Engineer: The target is a tail assembly chaperone, or possibly one domain of it: MSDNNAQNQNDALITDFKARLAERAKSRYPTGTLIRFNRKDDKGVKRKYAALFAAKRWWTTSVVRGIALMSDQQFFDMLASDEVTKVEVATDFQRIK

The starting nanobody, numbered sequentially along its chain, is: QVKLEESGGGLVQAGGSLRLSCAASGRTISIYDMGWFRQTPGKERELVAAILSILGSTHYADSVKGRFTISRDNAKSTVYLQMNSLKPEDTAVYYCAALLRYSSTAYWGPGTQVTVSS

Predicted complex (target, then binder):
Amino acid sequence: MSDNNAQNQNDALITDFKARLAERAKSRYPTGTLIRFNRKDDKGVKRKYAALFAAKRWWTTSVVRGIALMSDQQFFDMLASDEVTKVEVATDFQRIK
Amino acid sequence: QVKLEESGGGLVQAGGSLRLSCAASGRTISIYDMGWFRQTPGKERELVAAILSILGSTHYADSVKGRFTISRDNAKSTVYLQMNSLKPEDTAVYYCAALLRYSSTAYWGPGTQVTVSS
């Protein structure tokens, strides 16, 4: 049978994982970080989205929807959902002026 | 949900090298904080190395700094642990773990044995 010590050890390991990474989380991504992704709606229609990190929030939009302002937690919960695919972060820009 | 599976463990002589792989299925790994843990019998698991979501900054336990390197290939949904200059005290079962920053649940692989003979 599963035992309470195994569950407690898993919780302690999660806590330790978070604690050791918390100091580094402050530099995870700067203002201006840009992510694009695909998201399916309730009818299965896949749309392209972009999200900009600014002022500790994600400003998320697509061609057919206005801007949604999301907390970091809301954003990461959405990215973890089954409806989101092809998550990409921008790493380059070419200067054209 | 994400499913993790480690590979690349085995028997190696002290001073040798191994490369562990952690293949993920179900989700893009770039949104997870990924880590390698190790455990010897009778002891608690310890974090060995981690790579943060998105931009991929890294963290290492003091005992492995300069010897181990964590890396990520997002296209292959795979995280690697390059282990160089192995010592007998590195002998352990190595586990891959994934954690979304705000989740209370970590995903774990079944583990792979690394044995370093003197």
């Amino acid at each position: 049978m599963s035992d309470n010590n195994a569950q407690n050890q898993n919780d302690a390991l999660i806590t330790d994982f978070k604690a050791r990474l918390a100091e580094r989380a402050k530099s995870r991504y700067p203002t201006g970080t840009l992510i694009r992704f695909n998201r399916k709606d309730d009818k299965g229609v896949k749309r392209k989205y972009a999200a900009l990190f600014a002022a500790k929030r994600w400003w998320t939009t697509s061609v057919v929807r206005g801007i949604a302002l999301m907390s970091d937690q809301q954003f990461f919960d959405m990215l973890a959902s089954d409806e989101v695919t092809k998550v990409e972060v921008a790493t380059d820009f070419q200067r054209i002026k | 949900q994400v499913k993790l599976e480690e590979s690349g463990g085995g028997l190696v002589q002290a001073g040798g090298s191994l490369r562990l792989s952690c293949a993920a299925s179900g989700r893009t790994i770039s949104i997870y904080d990924m880590g390698w843990f190790r455990q010897t019998p009778g002891k608690e698991r310890e974090l060995v190395a981690a790579i943060l979501s998105i931009l991929g900054s890294t963290h290492y336990a003091d005992s492995v700094k300069g010897r181990f390197t964590i890396s990520r290939d997002n296209a292959k949904s795979t995280v690697y642990l390059q282990m160089n200059s192995l010592k007998p005290e590195d002998t352990a079962v190595y586990y891959c773990a994934a954690l979304l920053r705000y989740s209370s649940t970590a995903y774990w692989g079944p583990g792979t044995q690394v044995t370093v003979s003197s």

Analyst: All the structures and effects here are model predictions, untested by experiment.

Engineer: The first step is Y102W, in the binder's CDR3. What happens?

Analyst: Predicted affinity decreases. Neither the tyrosine nor the bulkier tryptophan version docks in a reliable position, so contacts cannot explain the drop. The starting design remains the parent.

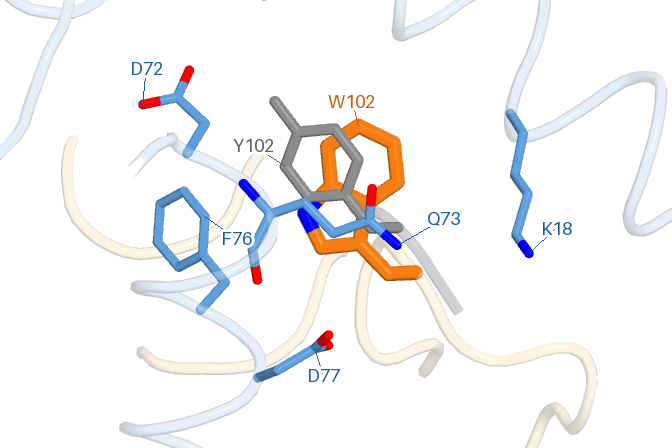
Y102W near target D72, Q73 and F76, with the old side chain gray, the new one orange and target residues blue. Each close-up shows one of several predicted models, with close polar atoms joined by dashes; the text follows the consensus of the predictions, so the two can differ.

Engineer: What about L52V, in CDR2?

Analyst: Predicted affinity is about the same. Valine is a shorter hydrophobic side chain, and the binder's placement is uncertain with either residue. The parent keeps leucine.

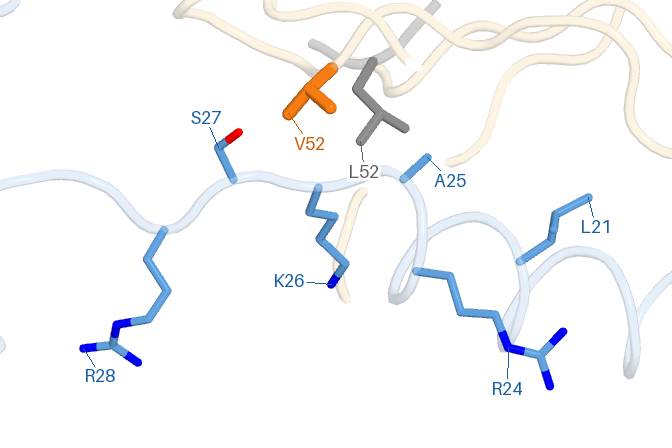
L52V with target L21, R24, A25 and R28.

Engineer: And L100Y, in CDR3?

Analyst: Predicted affinity increases, and the binder now has a defined pose. Y100 lies against the target's helical F76 and D77, hydrogen bonding to the backbone of both and to the D77 side chain. Tyrosine offers a ring and a hydroxyl where leucine has only aliphatic carbon, which probably suits this part-aromatic, part-acidic patch. This becomes the parent.

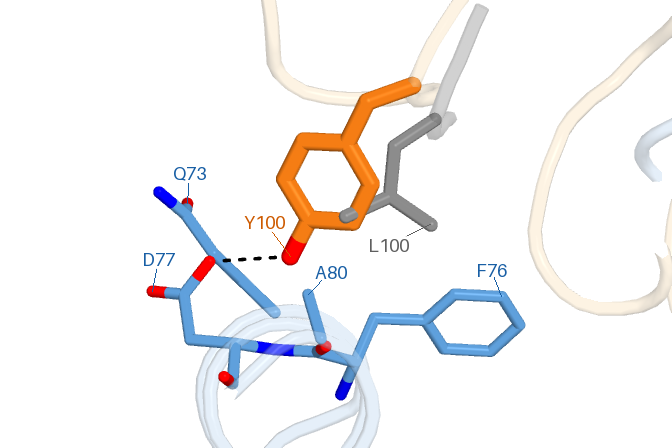
L100Y with target F76 and D77.

Engineer: Next is T28W/A97Y, in CDR1 and CDR3.

Analyst: The pair gives higher predicted affinity and is carried forward. Neither old residue touched the target consistently. Now W28 rests on target L79 and V87, and Y97 on target I14 and F17, so both rings cover hydrophobic surface.

Binder S53 and W108 also reach target F76 and I14, respectively, while binder F37, L47 and A50 lose their contacts with target F17, R20 and L21. This step cannot tell us which edit matters more.

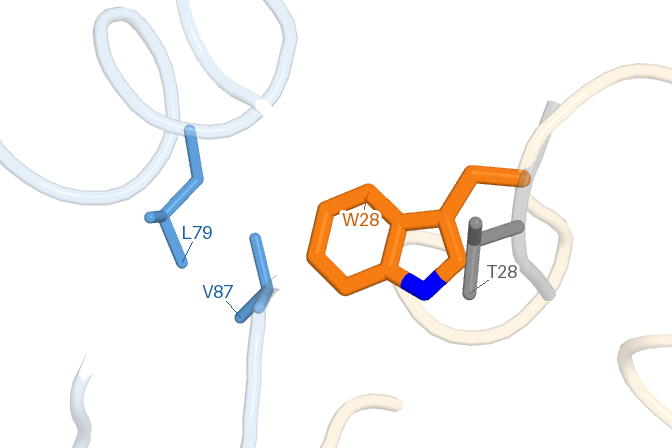
T28W with target L79 and V87.

Engineer: What does L55W do in CDR2?

Analyst: Predicted affinity is much lower. L55 sits against Y29 and V89 in the target's loops, and with tryptophan the binder has no dependable pose. The indole may be too bulky for that spot. Leucine stays.

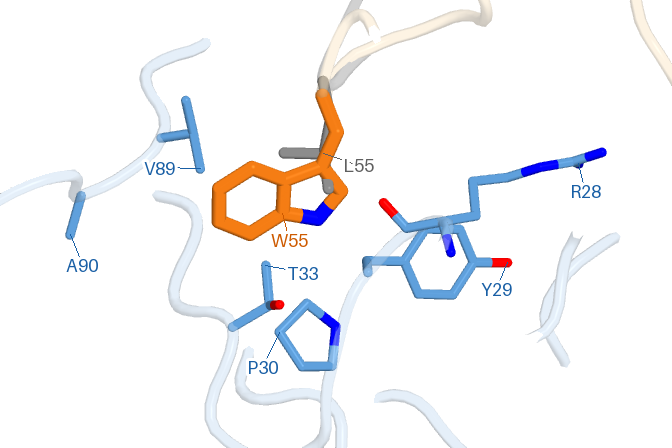
L55W with target Y29 and V89.

Engineer: How does Y100G fare?

Analyst: It causes a large decrease in predicted affinity. Glycine removes the ring that covers target F76 and the hydroxyl available for hydrogen bonding around target D77, and the docking becomes uncertain. That suggests Y100 is an anchor, and the parent retains it.

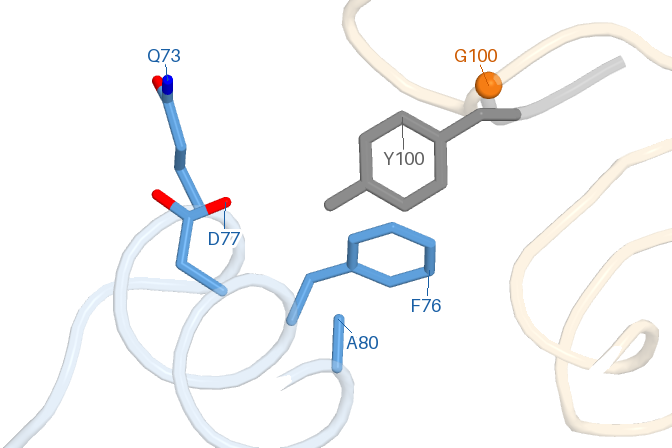
Y100G with target F76 and D77.

Engineer: And I31S, in CDR1?

Analyst: Predicted affinity decreases sharply, so I31 stays. The isoleucine touches target F76, whereas the serine version has no clear placement. A small polar side chain is probably a poor match for this hydrophobic part of the helix.

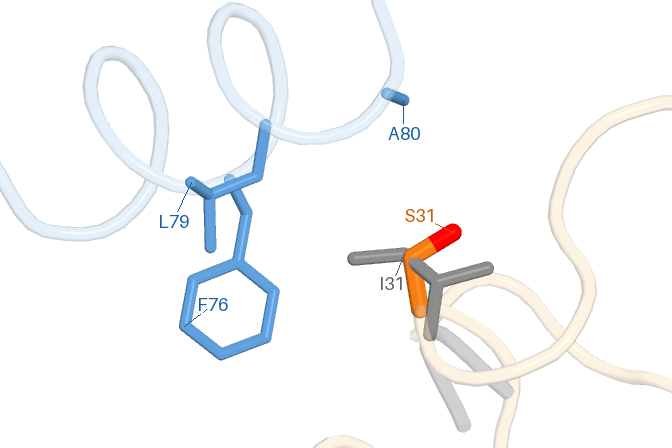
I31S with target F76, L79 and A80.

Engineer: What about T105P, in CDR3?

Analyst: Predicted affinity is lower, and the edit is dropped. T105 leans on target D11, while proline only grazes target Q7 and D11. The backbones of binder R101 and S103 lose their hydrogen bonds to target K18, and binder Y102 leaves target F76.

Binder L55 and R101 gain contacts with target T33 and F76, apparently too little to compensate. Proline's restricted backbone may reshape the loop.

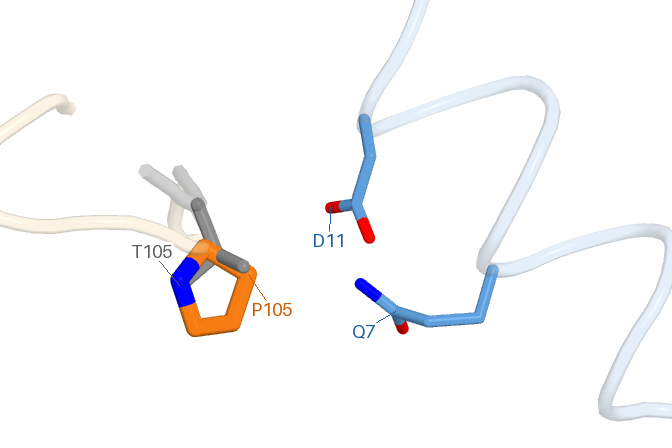
T105P with target Q7 and D11.

Engineer: Now L55W/R101E, spanning CDR2 and CDR3.

Analyst: Predicted affinity is far lower, with no reliable pose, and neither edit is kept. In the parent, L55 touches target Y29 and V89. R101 forms a salt bridge with target D72, hydrogen bonds through its backbone to target K18, and lies against target R28 despite their like charges.

Glutamate could favor that arginine but repel the aspartate. Since L55W alone already causes a large decrease, the charge reversal cannot be judged here.

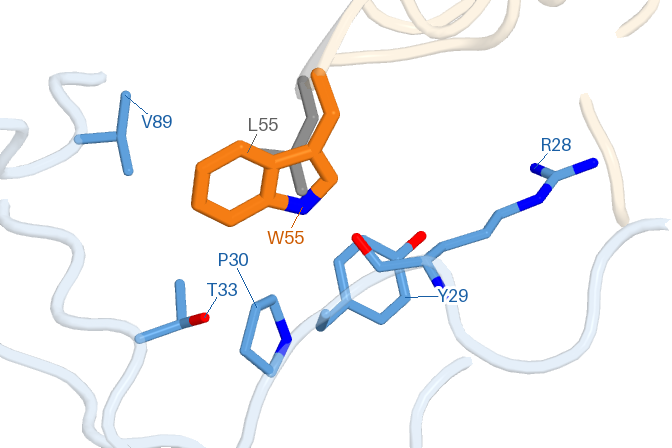
L55W with target Y29 and V89.

Engineer: What happens with S53G, in CDR2?

Analyst: Predicted affinity decreases. S53 hydrogen bonds to target R28 and touches target F76, while glycine just brushes R28. Nearby, binder I54 trades target Y29 for I35 and V89, and binder L55 loses V89. Binder F37 picks up target I14. Losing the hydroxyl and loosening the loop could both contribute, and serine stays.

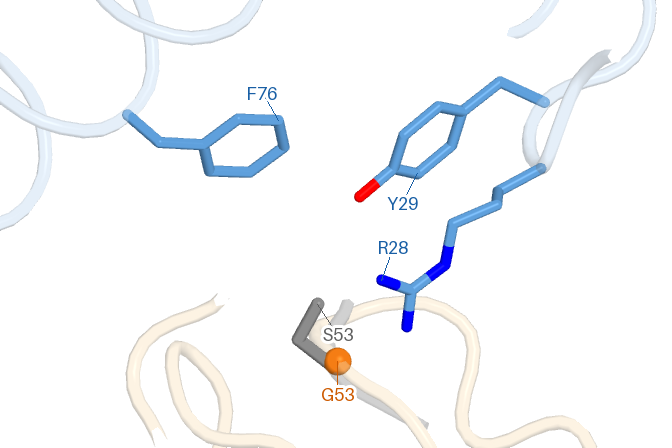
S53G with target R28, Y29 and F76.

Engineer: And R101W/Y102A, both in CDR3?

Analyst: Together they make predicted affinity much lower. W101 contacts target R28, D72 and F76, but lacks the arginine's salt bridge to D72 and backbone hydrogen bond to target K18. Y102 hydrogen bonded to D72 and covered target D72, Q73 and F76, whereas alanine reaches only Q73.

The acidic D72 thus loses two polar partners, a plausible cause, though the edits cannot be separated. The parent is unchanged.

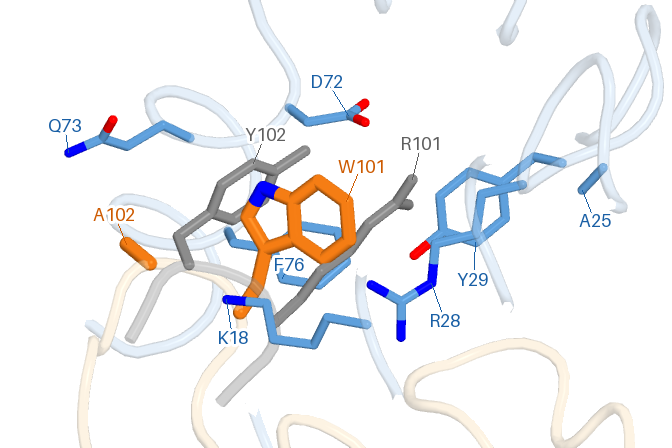
R101W/Y102A with target R28, D72, Q73 and F76.

Engineer: How about S53A/Y100L?

Analyst: There is a large decrease in predicted affinity, and the pose becomes uncertain. Alanine has no hydroxyl for the bond to target R28, and leucine lacks the tyrosine's ring and hydroxyl at target F76 and D77. The earlier L100 designs also failed to dock clearly, so I suspect position 100, but S53A may contribute. Neither is kept.

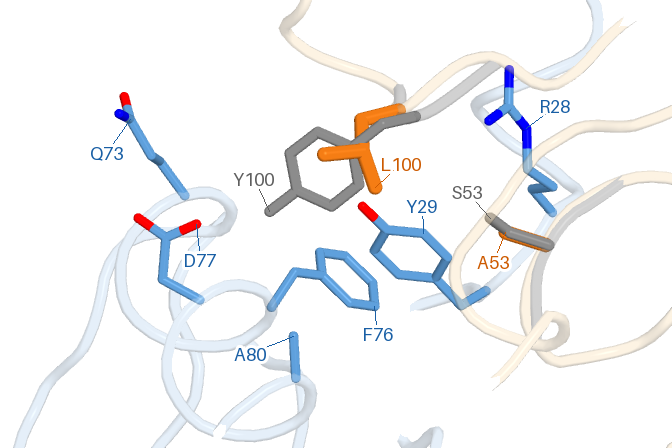
S53A/Y100L with target R28, F76 and D77.

Engineer: What does Y102W do on the current parent?

Analyst: This time predicted affinity is essentially unchanged. Tryptophan covers the same target residues, D72, Q73 and F76, without the hydrogen bond to D72. That bond therefore looks dispensable when a large ring remains. The decrease in the first step came in a different design with uncertain docking. The parent keeps tyrosine.

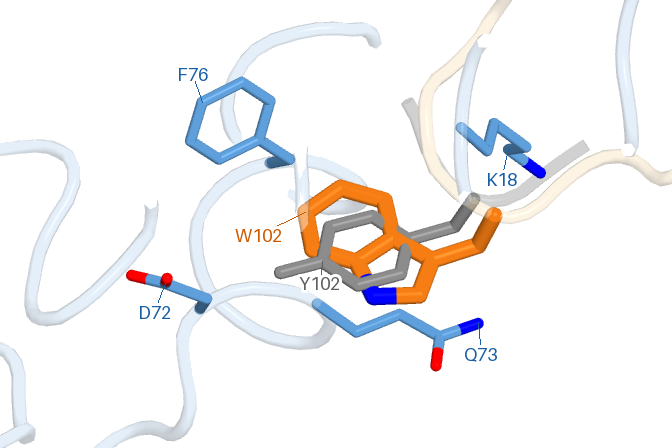
Y102W with target D72, Q73 and F76.

Engineer: And the same swap at position 100, Y100W?

Analyst: Predicted affinity is lower, so Y100 stays. Tryptophan lies across target F76, D77 and A80, but the hydrogen bonds to D77 and the helix backbone disappear. Taken with glycine and leucine, this suggests that a ring holds the pose and tyrosine's hydrogen bonding adds to it.

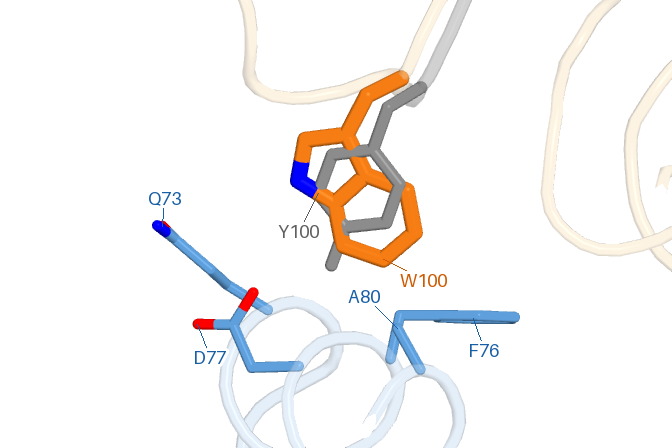
Y100W with target F76, D77 and A80.

Engineer: What about G35P, in CDR1?

Analyst: Predicted affinity increases, making this the new parent. Glycine had no consistent contact, while proline meets target F17. Binder D33 joins it there, and binder Y97 now touches and hydrogen bonds to target N10.

Binder L99 and R101 lose their contacts with target K18, and binder A106 leaves target I14. Proline's nonpolar ring probably suits the phenylalanine, and a stiffer backbone may also help.

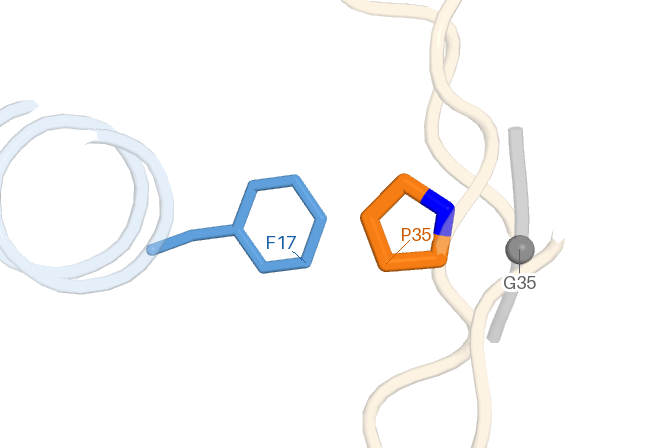
G35P with target F17.

Engineer: Next is Y97H, in CDR3.

Analyst: Predicted affinity hardly changes. Histidine keeps the contact with target I14 but gives up both the contact and the hydrogen bond with target N10. A smaller ring appears sufficient, and the N10 bond seems to add little. Y97 remains in the parent.

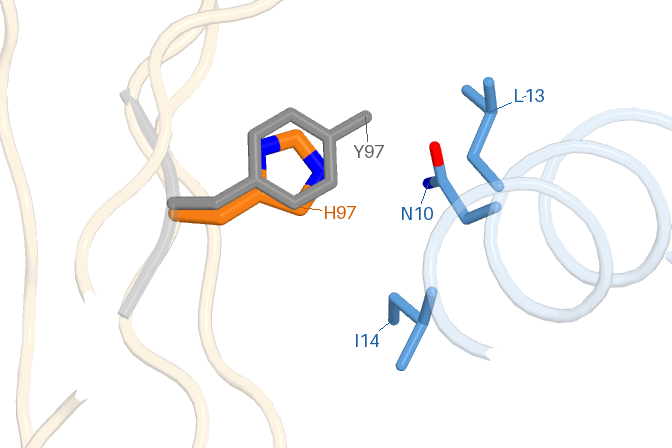
Y97H with target N10 and I14.

Engineer: What if position 28 is reverted, with W28T?

Analyst: Predicted affinity stays about level. Threonine loses the tryptophan's contacts with target L79 and V87. Binder I31 also leaves target F76, while binder R101 gains a hydrogen bond to target Y29.

W28 is thus dispensable in this parent, though it stays. That hints that A97Y drove the earlier paired gain, but P35 has arrived since, so the comparison is imperfect.

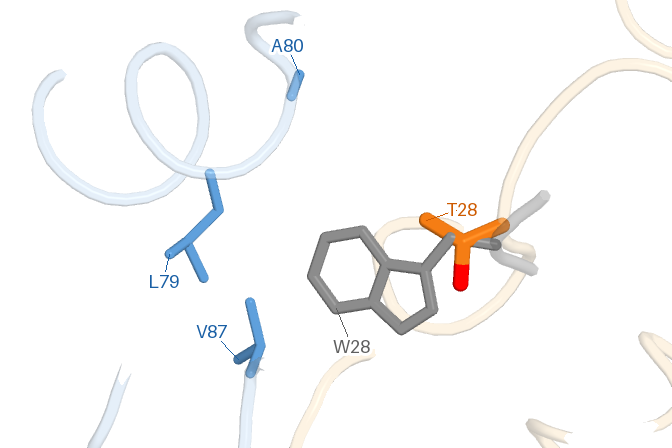
W28T with target L79 and V87.

Engineer: And I54L, in CDR2?

Analyst: Predicted affinity is higher, and the edit is kept. Leucine preserves the isoleucine's contacts with target Y29 and F76 and adds target L79. Binder L55 reaches target T33, and binder R101 touches F76 and hydrogen bonds to Y29. The two side chains are the same size, so leucine's branching farther from the backbone probably fits this hydrophobic patch better.

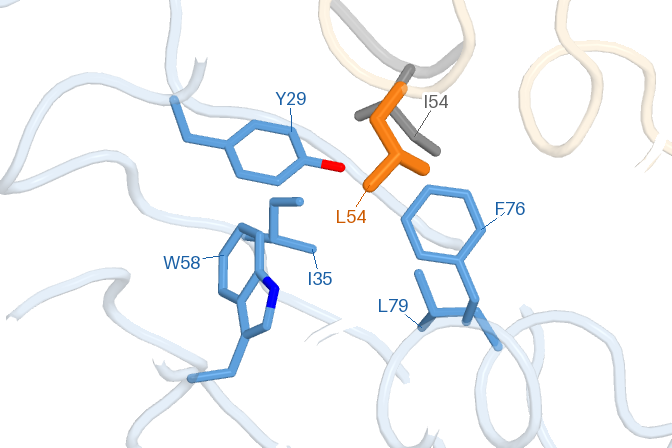
I54L with target Y29, F76 and L79.

Engineer: Which design comes out best overall?

Analyst: The one carrying T28W/G35P/I54L/A97Y/L100Y. Its predicted affinity is much higher than the start's, and its modelled interface is moderately confident.

Its sequence is: QVKLEESGGGLVQAGGSLRLSCAASGRWISIYDMPWFRQTPGKERELVAAILSLLGSTHYADSVKGRFTISRDNAKSTVYLQMNSLKPEDTAVYYCYALYRYSSTAYWGPGTQVTVSS

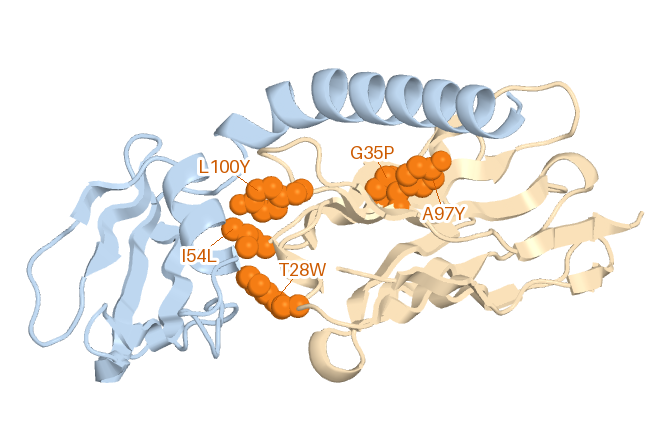
The final complex, with the target pale blue, the binder pale orange and side chains that differ from the start as orange spheres.

Engineer: So what does this target want from a binder?

Analyst: The predictions favor covering two hydrophobic patches and pairing with the polar groups beside them. Around target F76, they favor binder Y100, which also hydrogen bonds to target D77, and hydrophobic I31. Leucines at binder positions 54 and 55 extend that coverage to target Y29, L79 and V89, and serine is preferred to glycine at 53.

Near target D72, they favor keeping binder R101 and an aromatic residue at 102, although the arginine's own contribution is never isolated. Along the target helix bearing I14 and F17, they favor proline at binder position 35 and accept tyrosine or histidine at 97, with binder F37, L47 and L99 also contacting F17. Binder position 28 is tolerant of either threonine or tryptophan.

They disfavor replacing the binder's Y100, putting tryptophan at 55, serine at 31 or proline at 105, and removing R101 and Y102 together.